Side-chain changes in a minibinder against corrinoid adenosyltransferase

The starting design is a helical minibinder of 94 residues, which lays its second and third helices against a bacterial corrinoid adenosyltransferase. All structures and binding outcomes here are a computer model's predictions, not measurements.

Target sequence: MRITKVTTRNGDSGKTGLARGGSVYKNDAIIHALGDIDELSSIIGVCNTTCKNSSIVDQLKLIQNDLFDIGGQISLNEDDANIITSESITSLDNYIDQYNSSLDPLKEFILPGGDLFSANLHVARSVTRRAERAVVELYSDSLENNNVVMYLNRLSDYFFVLSRFYNKSENIPENTWKR

Starting design: GNDGELLALMAEMEPDPLILVIAMGVAIYYLGKQIRKARRDAGKYTEEEMRRFRRKQRRLIRNLRDLIEAWKDRIPDAIKAALRNALDDLERQL

Folding the sequences together gives this model.
């Protein structure tokens, strides 16, 4: 849904804007971060239209549910909210370990590409990093134990590893940065 | 040139109200779950612990109300009413 008409006069509330300065900024930052989360979920949806592995599709759908949970958690506007849990982060770690076990160690930087699914996972990875930056902006001083920041950090790693795993499973060689 | 392109991009970056409504629904569901659990387990808590819990829940409900007000012109009236009613219900359970 897109709102194309504005019926309120923002100038009429200018005197109240000074009284709400910090609160207005925080709520706008929350809504911006929700937009990044929404974009990430949409890109995962795109990835799933091309994925041939039903187990991976199911994982990505669970991740989309986690992203809605993240949206709820950041809307609470509390540093210690805990809708997204350490179990969700551990689940990502377990998938990363599983996929890494079949991959050779990297000796070169790789270029995003390969199968369309794997290439789109790199888009998801970069959007995840932007969403992480937006969420970091919301939390003023305590990032070390913030479950949302930790989850998004791991999720970008998950997309990277999964893109490599999927290209290998499709017999597509990695495209390395050549110097 | 560049200033005009930047302004156009910023205008196109308006948040989608649907994601806000979904995020609110998830938050309300989570708070309801926590409140129901606290009521089932009330015998396990001191009076001080219960006061801290209720104070925190009221603060979280207020944060959600503030978010609704920040975006009130972008959310359909029926949806705003449903969200406000759900928050009122949560507060009554405290």
């Amino acid at each position: 849904m897109r709102i194309t008409k504005v019926t309120t006069r923002n100038g009429d509330s200018g005197k109240t804007g000074l009284a709400r300065g910090g609160s207005v900024y925080k709520n706008d930052a929350i809504i911006h971060a929700l937009g990044d989360i929404d974009e990430l979920s949409s890109i995962i949806g795109v990835c799933n239209t091309t994925c041939k592995n039903s187990s991976i599709v199911d994982q990505l759908k669970l991740i989309q549910n986690d992203l809605f949970d993240i949206g709820g958690q950041i809307s609470l506007n509390e540093d210690d909210a805990n809708i997204i849990t350490s179990e969700s982060i551990t689940s990502l770690d377990n998938y990363i370990d599983q996929y890494n076990s079949s991959l050779d160690p990297l000796k070169e930087f790789i270029l995003p590409g390969g199968d369309l699914f794997s290439a789109n996972l790199h888009v998801a990875r970069s959007v995840t990093r932007r969403a992480e930056r937006a969420v970091v902006e919301l939390y003023s001083d305590s990032l070390e134990n913030n479950n949302v920041v930790m989850y998004l950090n791991r999720l970008s790693d998950y997309f990277f590893v999964l893109s490599r795993f999927y290209n290998k499973s499709e017999n597509i060689p990695e495209n390395t940065w050549k110097r | 040139g560049n200033d005009g392109e930047l302004l156009a991009l910023m205008a196109e970056m308006e948040p989608d109200p649907l994601i806000l409504v979904i995020a609110m629904g998830v938050a309300i569901y989570y708070l309801g779950k926590q409140i129901r659990k606290a009521r089932r387990d009330a015998g396990k808590y001191t009076e001080e612990e219960m006061r801290r819990f209720r104070r925190k829940q009221r603060r979280l409900i207020r944060n959600l109300r503030d978010l609704i007000e920040a975006w009130k012109d972008r959310i359909p009236d029926a949806i705003k009413a449903a969200l406000r009613n759900a928050l009122d219900d949560l507060e009554r359970q405290l």

On the binder's second helix, Ile19, Ile22, Ala23 and Val26 cover a patch that includes the target's Leu34, Phe68, Gly71 and Gly72. The binder's Ala27, Tyr30 and Leu31 gather around target Leu76, joined by Leu60 and Leu64 from the third helix. That helix also pairs Lys56 and Arg59 with the target's Asp80 and Glu78, hydrogen-bonds to the target backbone through Asn63, and rests Leu67 and Trp71 on target Ile31. Each variant changes the binder and is compared with the parent sequence, the best design up to that point.

With I19Q and L31T, predicted binding is weaker. The binder's Ile19 lay against target Leu34, Asp38 and Phe68, whereas glutamine keeps only Asp38, to which it hydrogen-bonds. Threonine at 31 hardly reaches target Leu76, and the binder shifts. The new bond probably cannot repay the lost hydrophobic packing.

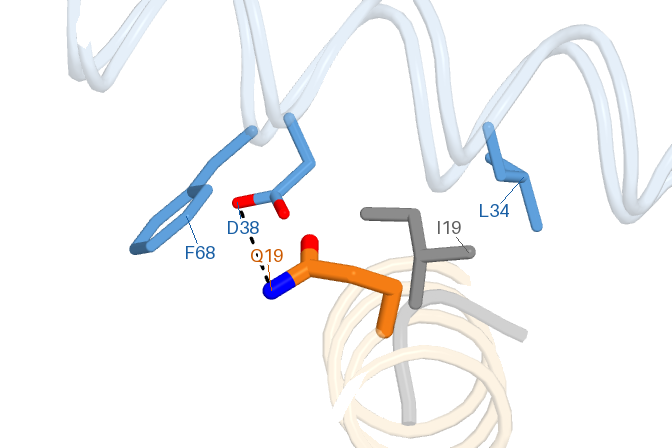
I19Q beside target Leu34, Asp38 and Phe68, with the old side chain in gray, the new one in orange and target residues in blue. In every panel, a dashed line is a polar contact in that particular model; some don't hold up in repeat predictions, and the text doesn't count them.

K56Y and L64F make predicted affinity much lower. Tyrosine reduces the salt bridge with target Asp80 to a hydrogen bond, and phenylalanine keeps target Ser75 but loses Leu76. In the shifted pose, binder Asn63 also loses its bond to the backbone of target Leu76. Lost charge, added bulk or both could be responsible.

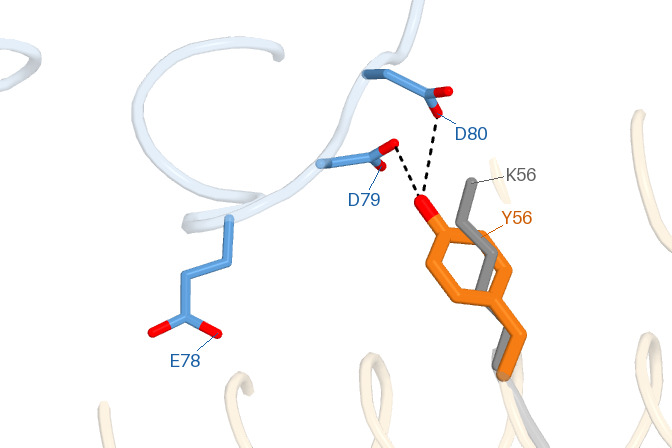
K56Y near target Glu78, Asp79 and Asp80, with the old binder laid onto the new pose.

After I22T and Y30F, the modelled interaction is about the same. Threonine still meets target Phe68, while the ring at binder position 30 keeps target Ile83 and trades Leu76 for Asp69 as the pose moves. The tyrosine hydroxyl appears dispensable, and the parent sequence stays.

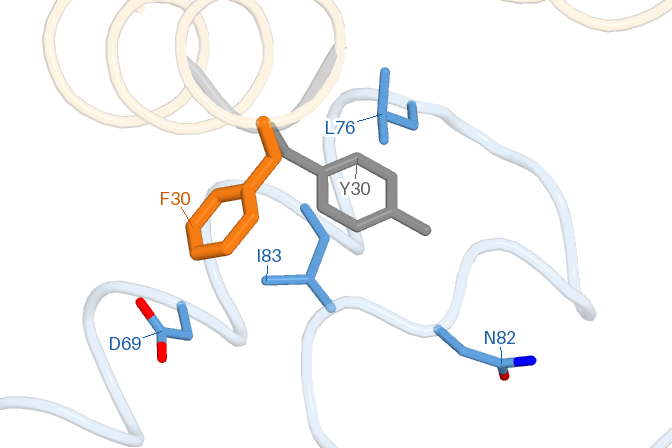
Y30F among target Asp69, Leu76, Asn82 and Ile83.

A variant with E14Q and A27E is far less likely to bind, by the model, which cannot place it reliably on the target. The binder's Glu14 had no lasting contact, but Ala27 sat against target Gly72 and Leu76. A glycine lets a partner helix come very close, so a long, charged glutamate plausibly has no room.

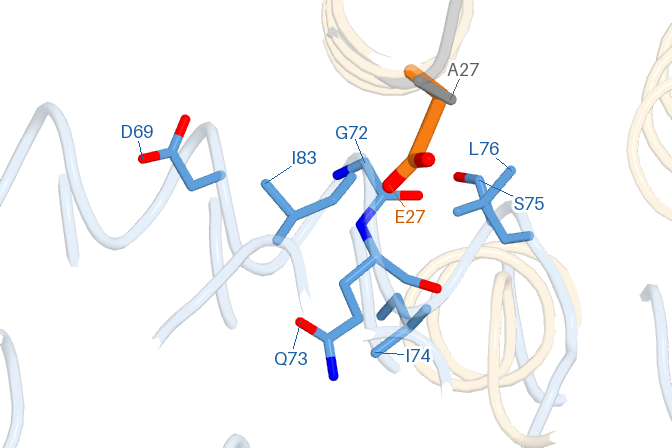
A27E near target Gly72, Ser75 and Leu76, with the variant laid onto the earlier design's pose.

A23M and Y30K leave predicted affinity essentially level. Methionine keeps the alanine's contacts with target Leu34 and Gly71 and adds Phe68. Lysine forms a salt bridge with target Asp69 while still touching Ile83. However, the pose shifts and binder Ile22 and Leu67 each give up packing, which may cancel the gains.

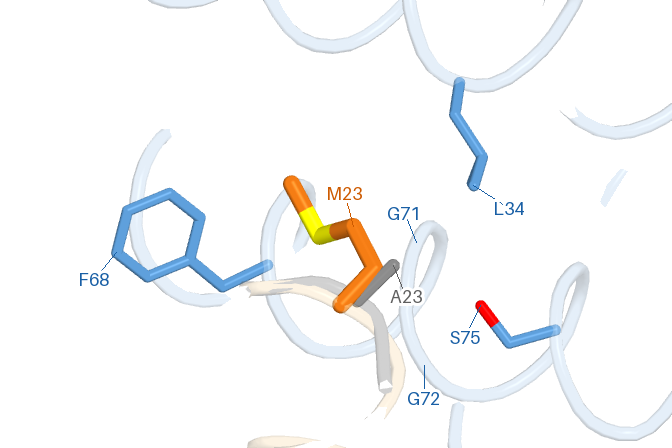
A23M with target Leu34, Phe68, Gly71, Gly72 and Ser75.

E14I together with L31A gives much weaker predicted binding. Binder position 14 makes no stable contact with either side chain. Alanine at 31 loses target Leu76, and so does binder Tyr30 as the pose moves. Both variants that shorten Leu31 fare poorly, suggesting that its reach matters, although each carries a second change.

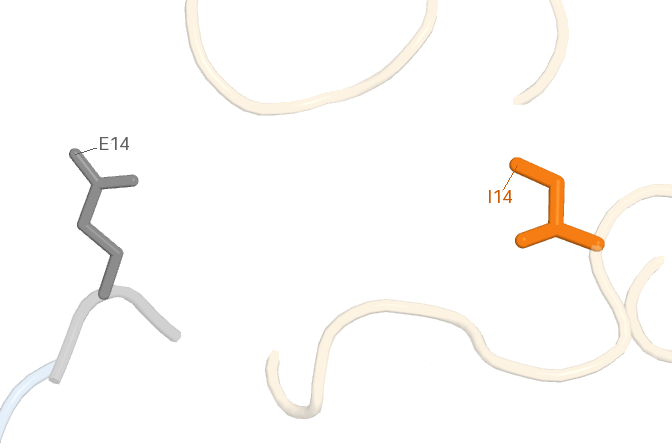
E14I, with the old binder laid onto the new pose and no target residue close enough to draw.

With V26I and D73S, predicted binding hardly moves. Isoleucine adds target Asp69 and Ile83 to the valine's contacts with Phe68 and Gly72, but binder Leu60 slips off target Leu76. Binder position 73 stays clear of the interface. Touching more residues does not necessarily improve a design.

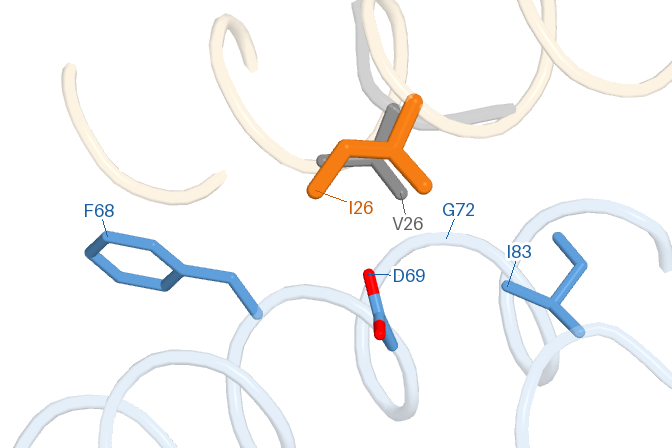
V26I against target Phe68, Asp69, Gly72 and Ile83.

E5D and A23K also leave the modelled interaction much as it was. Binder position 5 is outside the interface. Lysine at 23 still lies on target Leu34 and Gly71 and hydrogen-bonds to the backbone of Phe68, while other contacts rearrange. As with methionine, a flexible chain seems to find room here if the binder shifts.

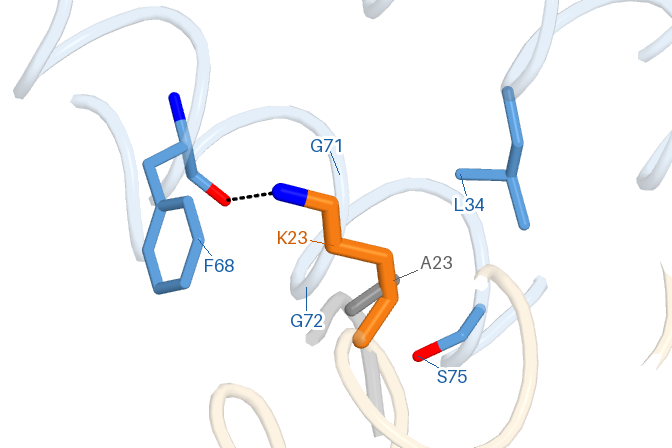
A23K with target Leu34, Phe68, Gly71, Gly72 and Ser75.

Combining I22T with E69A makes predicted binding stronger. Threonine retains the contact with target Phe68, binder position 69 has no stable contact before or after, and binder Leu20 now settles on target Ile31 and Leu34. Since I22T brought no gain alongside Y30F, the benefit may depend on alanine, which favors helices, but neither change is tested alone. Both enter the parent sequence.

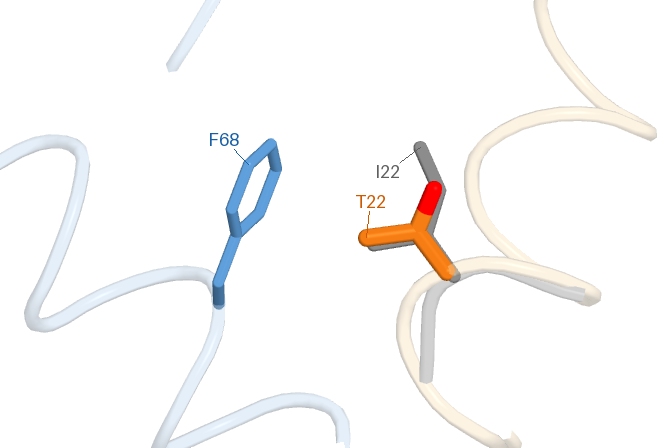
I22T next to target Phe68.

For A27V with L60F, predicted affinity is far lower, and no dependable pose emerges. The binder's Ala27 met target Gly72 and Leu76, and its Leu60 met target Leu76 and Glu78. Both replacements add bulk around the same leucine, so crowding is a likely cause, though it cannot be assigned to either one.

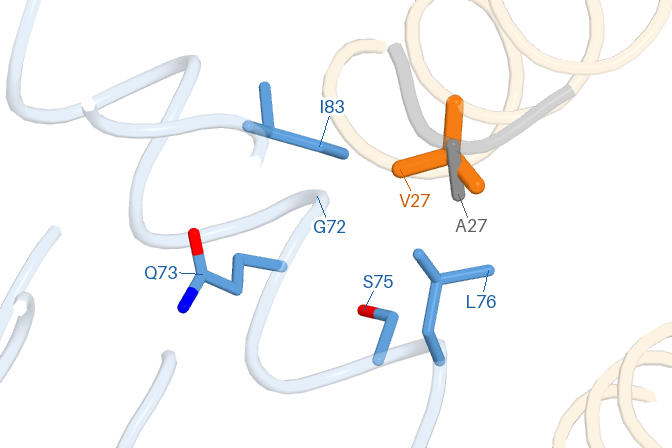
A27V near target Gly72, Ser75 and Leu76, with the variant laid onto the earlier design's pose.

Q34F and G43D produce no real change in predicted binding. Neither binder position had a lasting contact, and the new phenylalanine only grazes target Asn82 and Ile83. Elsewhere, binder Tyr30 gains a hydrogen bond to target Asp69 while binder Ile19 leaves Phe68. The variant is not kept.

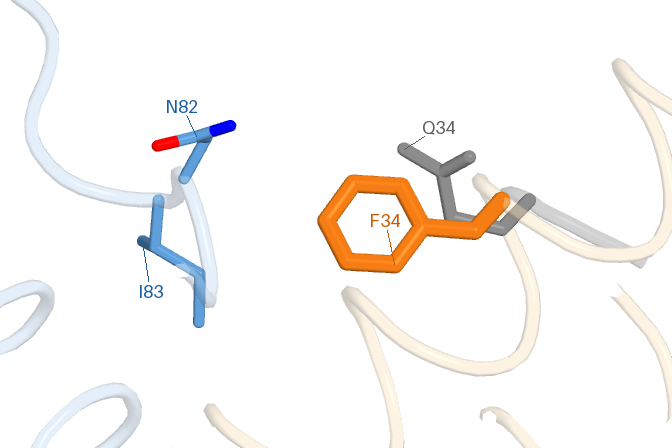
Q34F near target Asn82 and Ile83.

With P17A and Q34F, the design is more likely to bind, by the model. This time phenylalanine rests on target Ile83. Binder position 17 makes no stable contact, but replacing proline may adjust the start of the helix: binder Asp16 and Ile19 take over target Ile31 from Leu20, and binder Ala23 gains a backbone hydrogen bond to target Ser75. Given the previous variant, the ring's value seems to depend on its context. Both changes are carried forward.

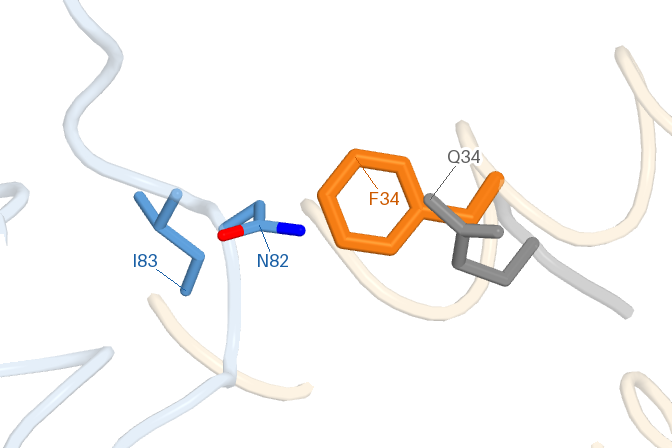
Q34F beside target Asn82 and Ile83.

D16W and T22F make the modelled interaction much weaker. Tryptophan loses the aspartate's contact with target Ile31, while phenylalanine meets target Phe68 as threonine did. The binder's Ile19 also leaves target Ile31, and its Ala23 loses the bond to Ser75. The large rings may disturb how this end of the helix sits.

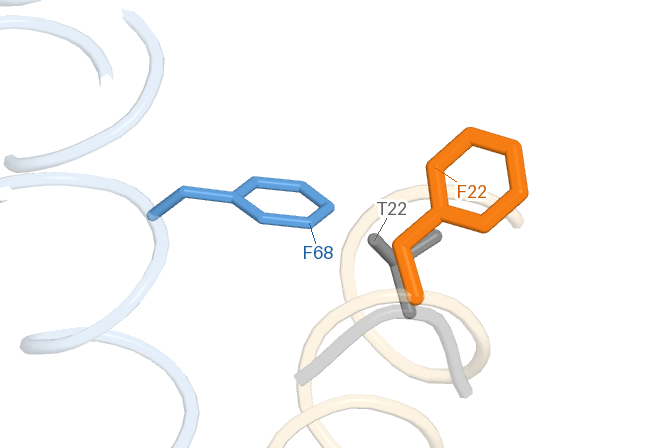
T22F next to target Phe68.

Predicted affinity with D16I and L60I is lower. Both isoleucines keep their predecessors' partners, target Ile31 for position 16 and target Leu76 and Glu78 for position 60. The binder's Ile19 loses target Ile31 and its Asn63 loses a hydrogen bond to target Glu78, but other contacts form, so the decline has no clear explanation.

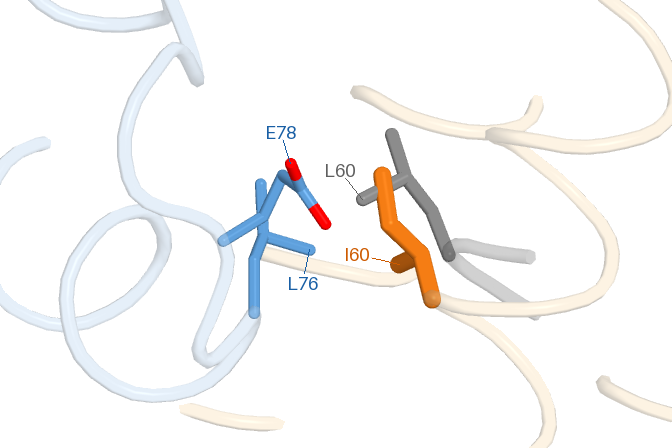
L60I against target Leu76 and Glu78.

L20M and R59L leave the design about as likely to bind, by the model. Methionine reaches target Ile30, Ile31 and Leu34, where leucine made only glancing contact. Position 59 gives up its salt bridge with target Glu78, but binder Lys56 forms one instead, perhaps compensating. The parent sequence is retained.

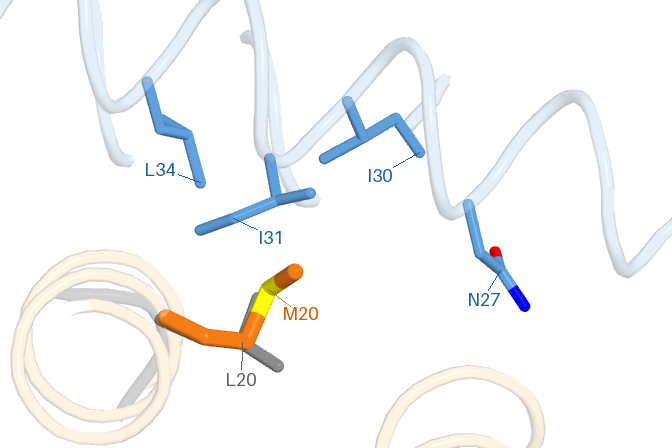
L20M with target Asn27, Ile30, Ile31 and Leu34.

With T22I and F34W, the modelled interaction gets weaker. The restored isoleucine still touches target Phe68, but tryptophan fails to hold target Ile83. The binder's Asp16 and Ile19 yield target Ile31 to Leu20, and its Ala23 loses the bond to target Ser75. Greater hydrophobic bulk appears to be no substitute for fit.

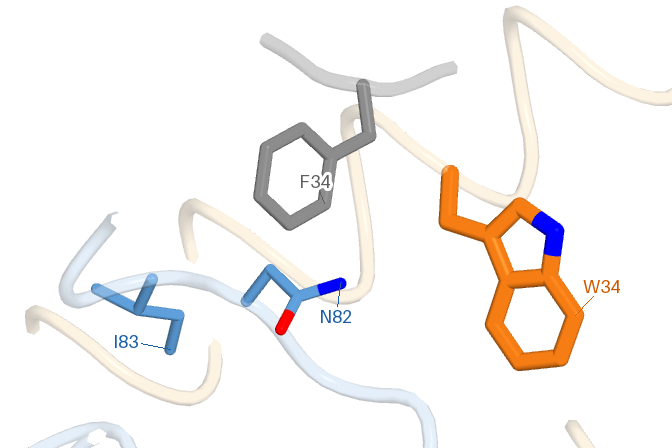
F34W near target Asn82 and Ile83.

A23G and F34N lower predicted affinity. Without alanine's methyl group, binder position 23 loses target Leu34 and only brushes Gly71, Gly72 and Ser75, while asparagine loses target Ile83. Both changes remove nonpolar surface, and glycine may also loosen the helix.

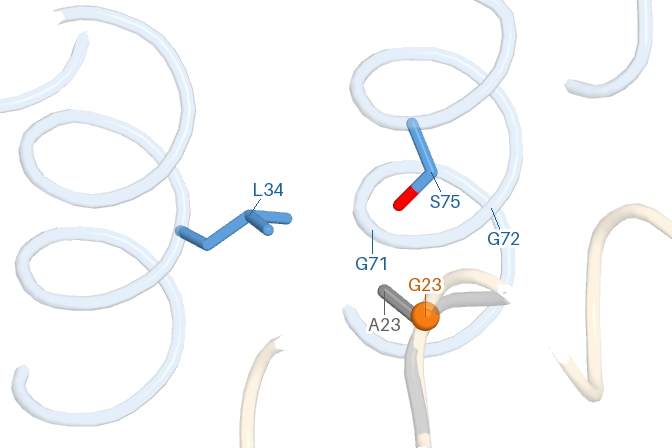
A23G with target Leu34, Gly71, Gly72 and Ser75.

The best design carries P17A, I22T, Q34F and E69A. Its predicted binding is much stronger than that of the starting design, and the model is confident in its interface.

Final design: GNDGELLALMAEMEPDALILVTAMGVAIYYLGKFIRKARRDAGKYTEEEMRRFRRKQRRLIRNLRDLIAAWKDRIPDAIKAALRNALDDLERQL

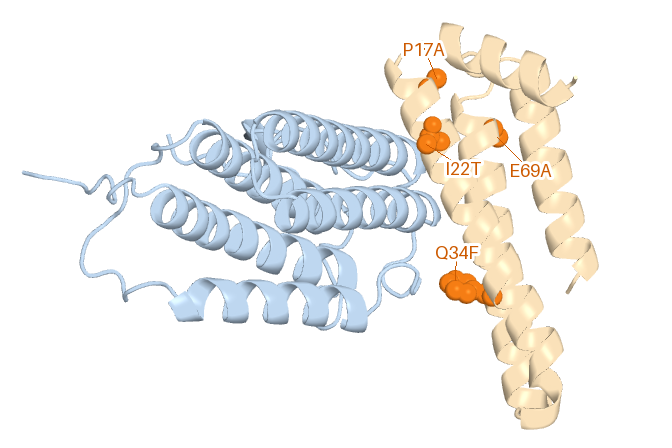
The final complex, with the target in pale blue, the binder in pale orange and side chains that differ from the start as orange spheres.

Since the changes came in pairs, the lessons for single positions are inferences. Above all, the predictions favor a close hydrophobic fit around the target's Gly72 and Leu76, with a small alanine at binder position 27 and leucines at 31, 60 and 64. Further along the site, they favor binder Ile19 over target Ile31 and Leu34, a compact threonine at 22 against target Phe68, and phenylalanine at 34 on target Ile83. The target's acidic Glu78 and Asp80 appear to suit a nearby positive charge, particularly binder Lys56, with Asn63 supplying hydrogen bonds. Alanines at binder positions 17 and 69 accompany the predicted gains without making stable contacts.

Binder positions 20, 23, 26, 30 and 59 tolerate some variety in the model. The changes to avoid are those that enlarge position 27, shorten Leu31, make position 19 polar, strip position 23 to glycine or put bulky rings at 16, 22, 60 or 64.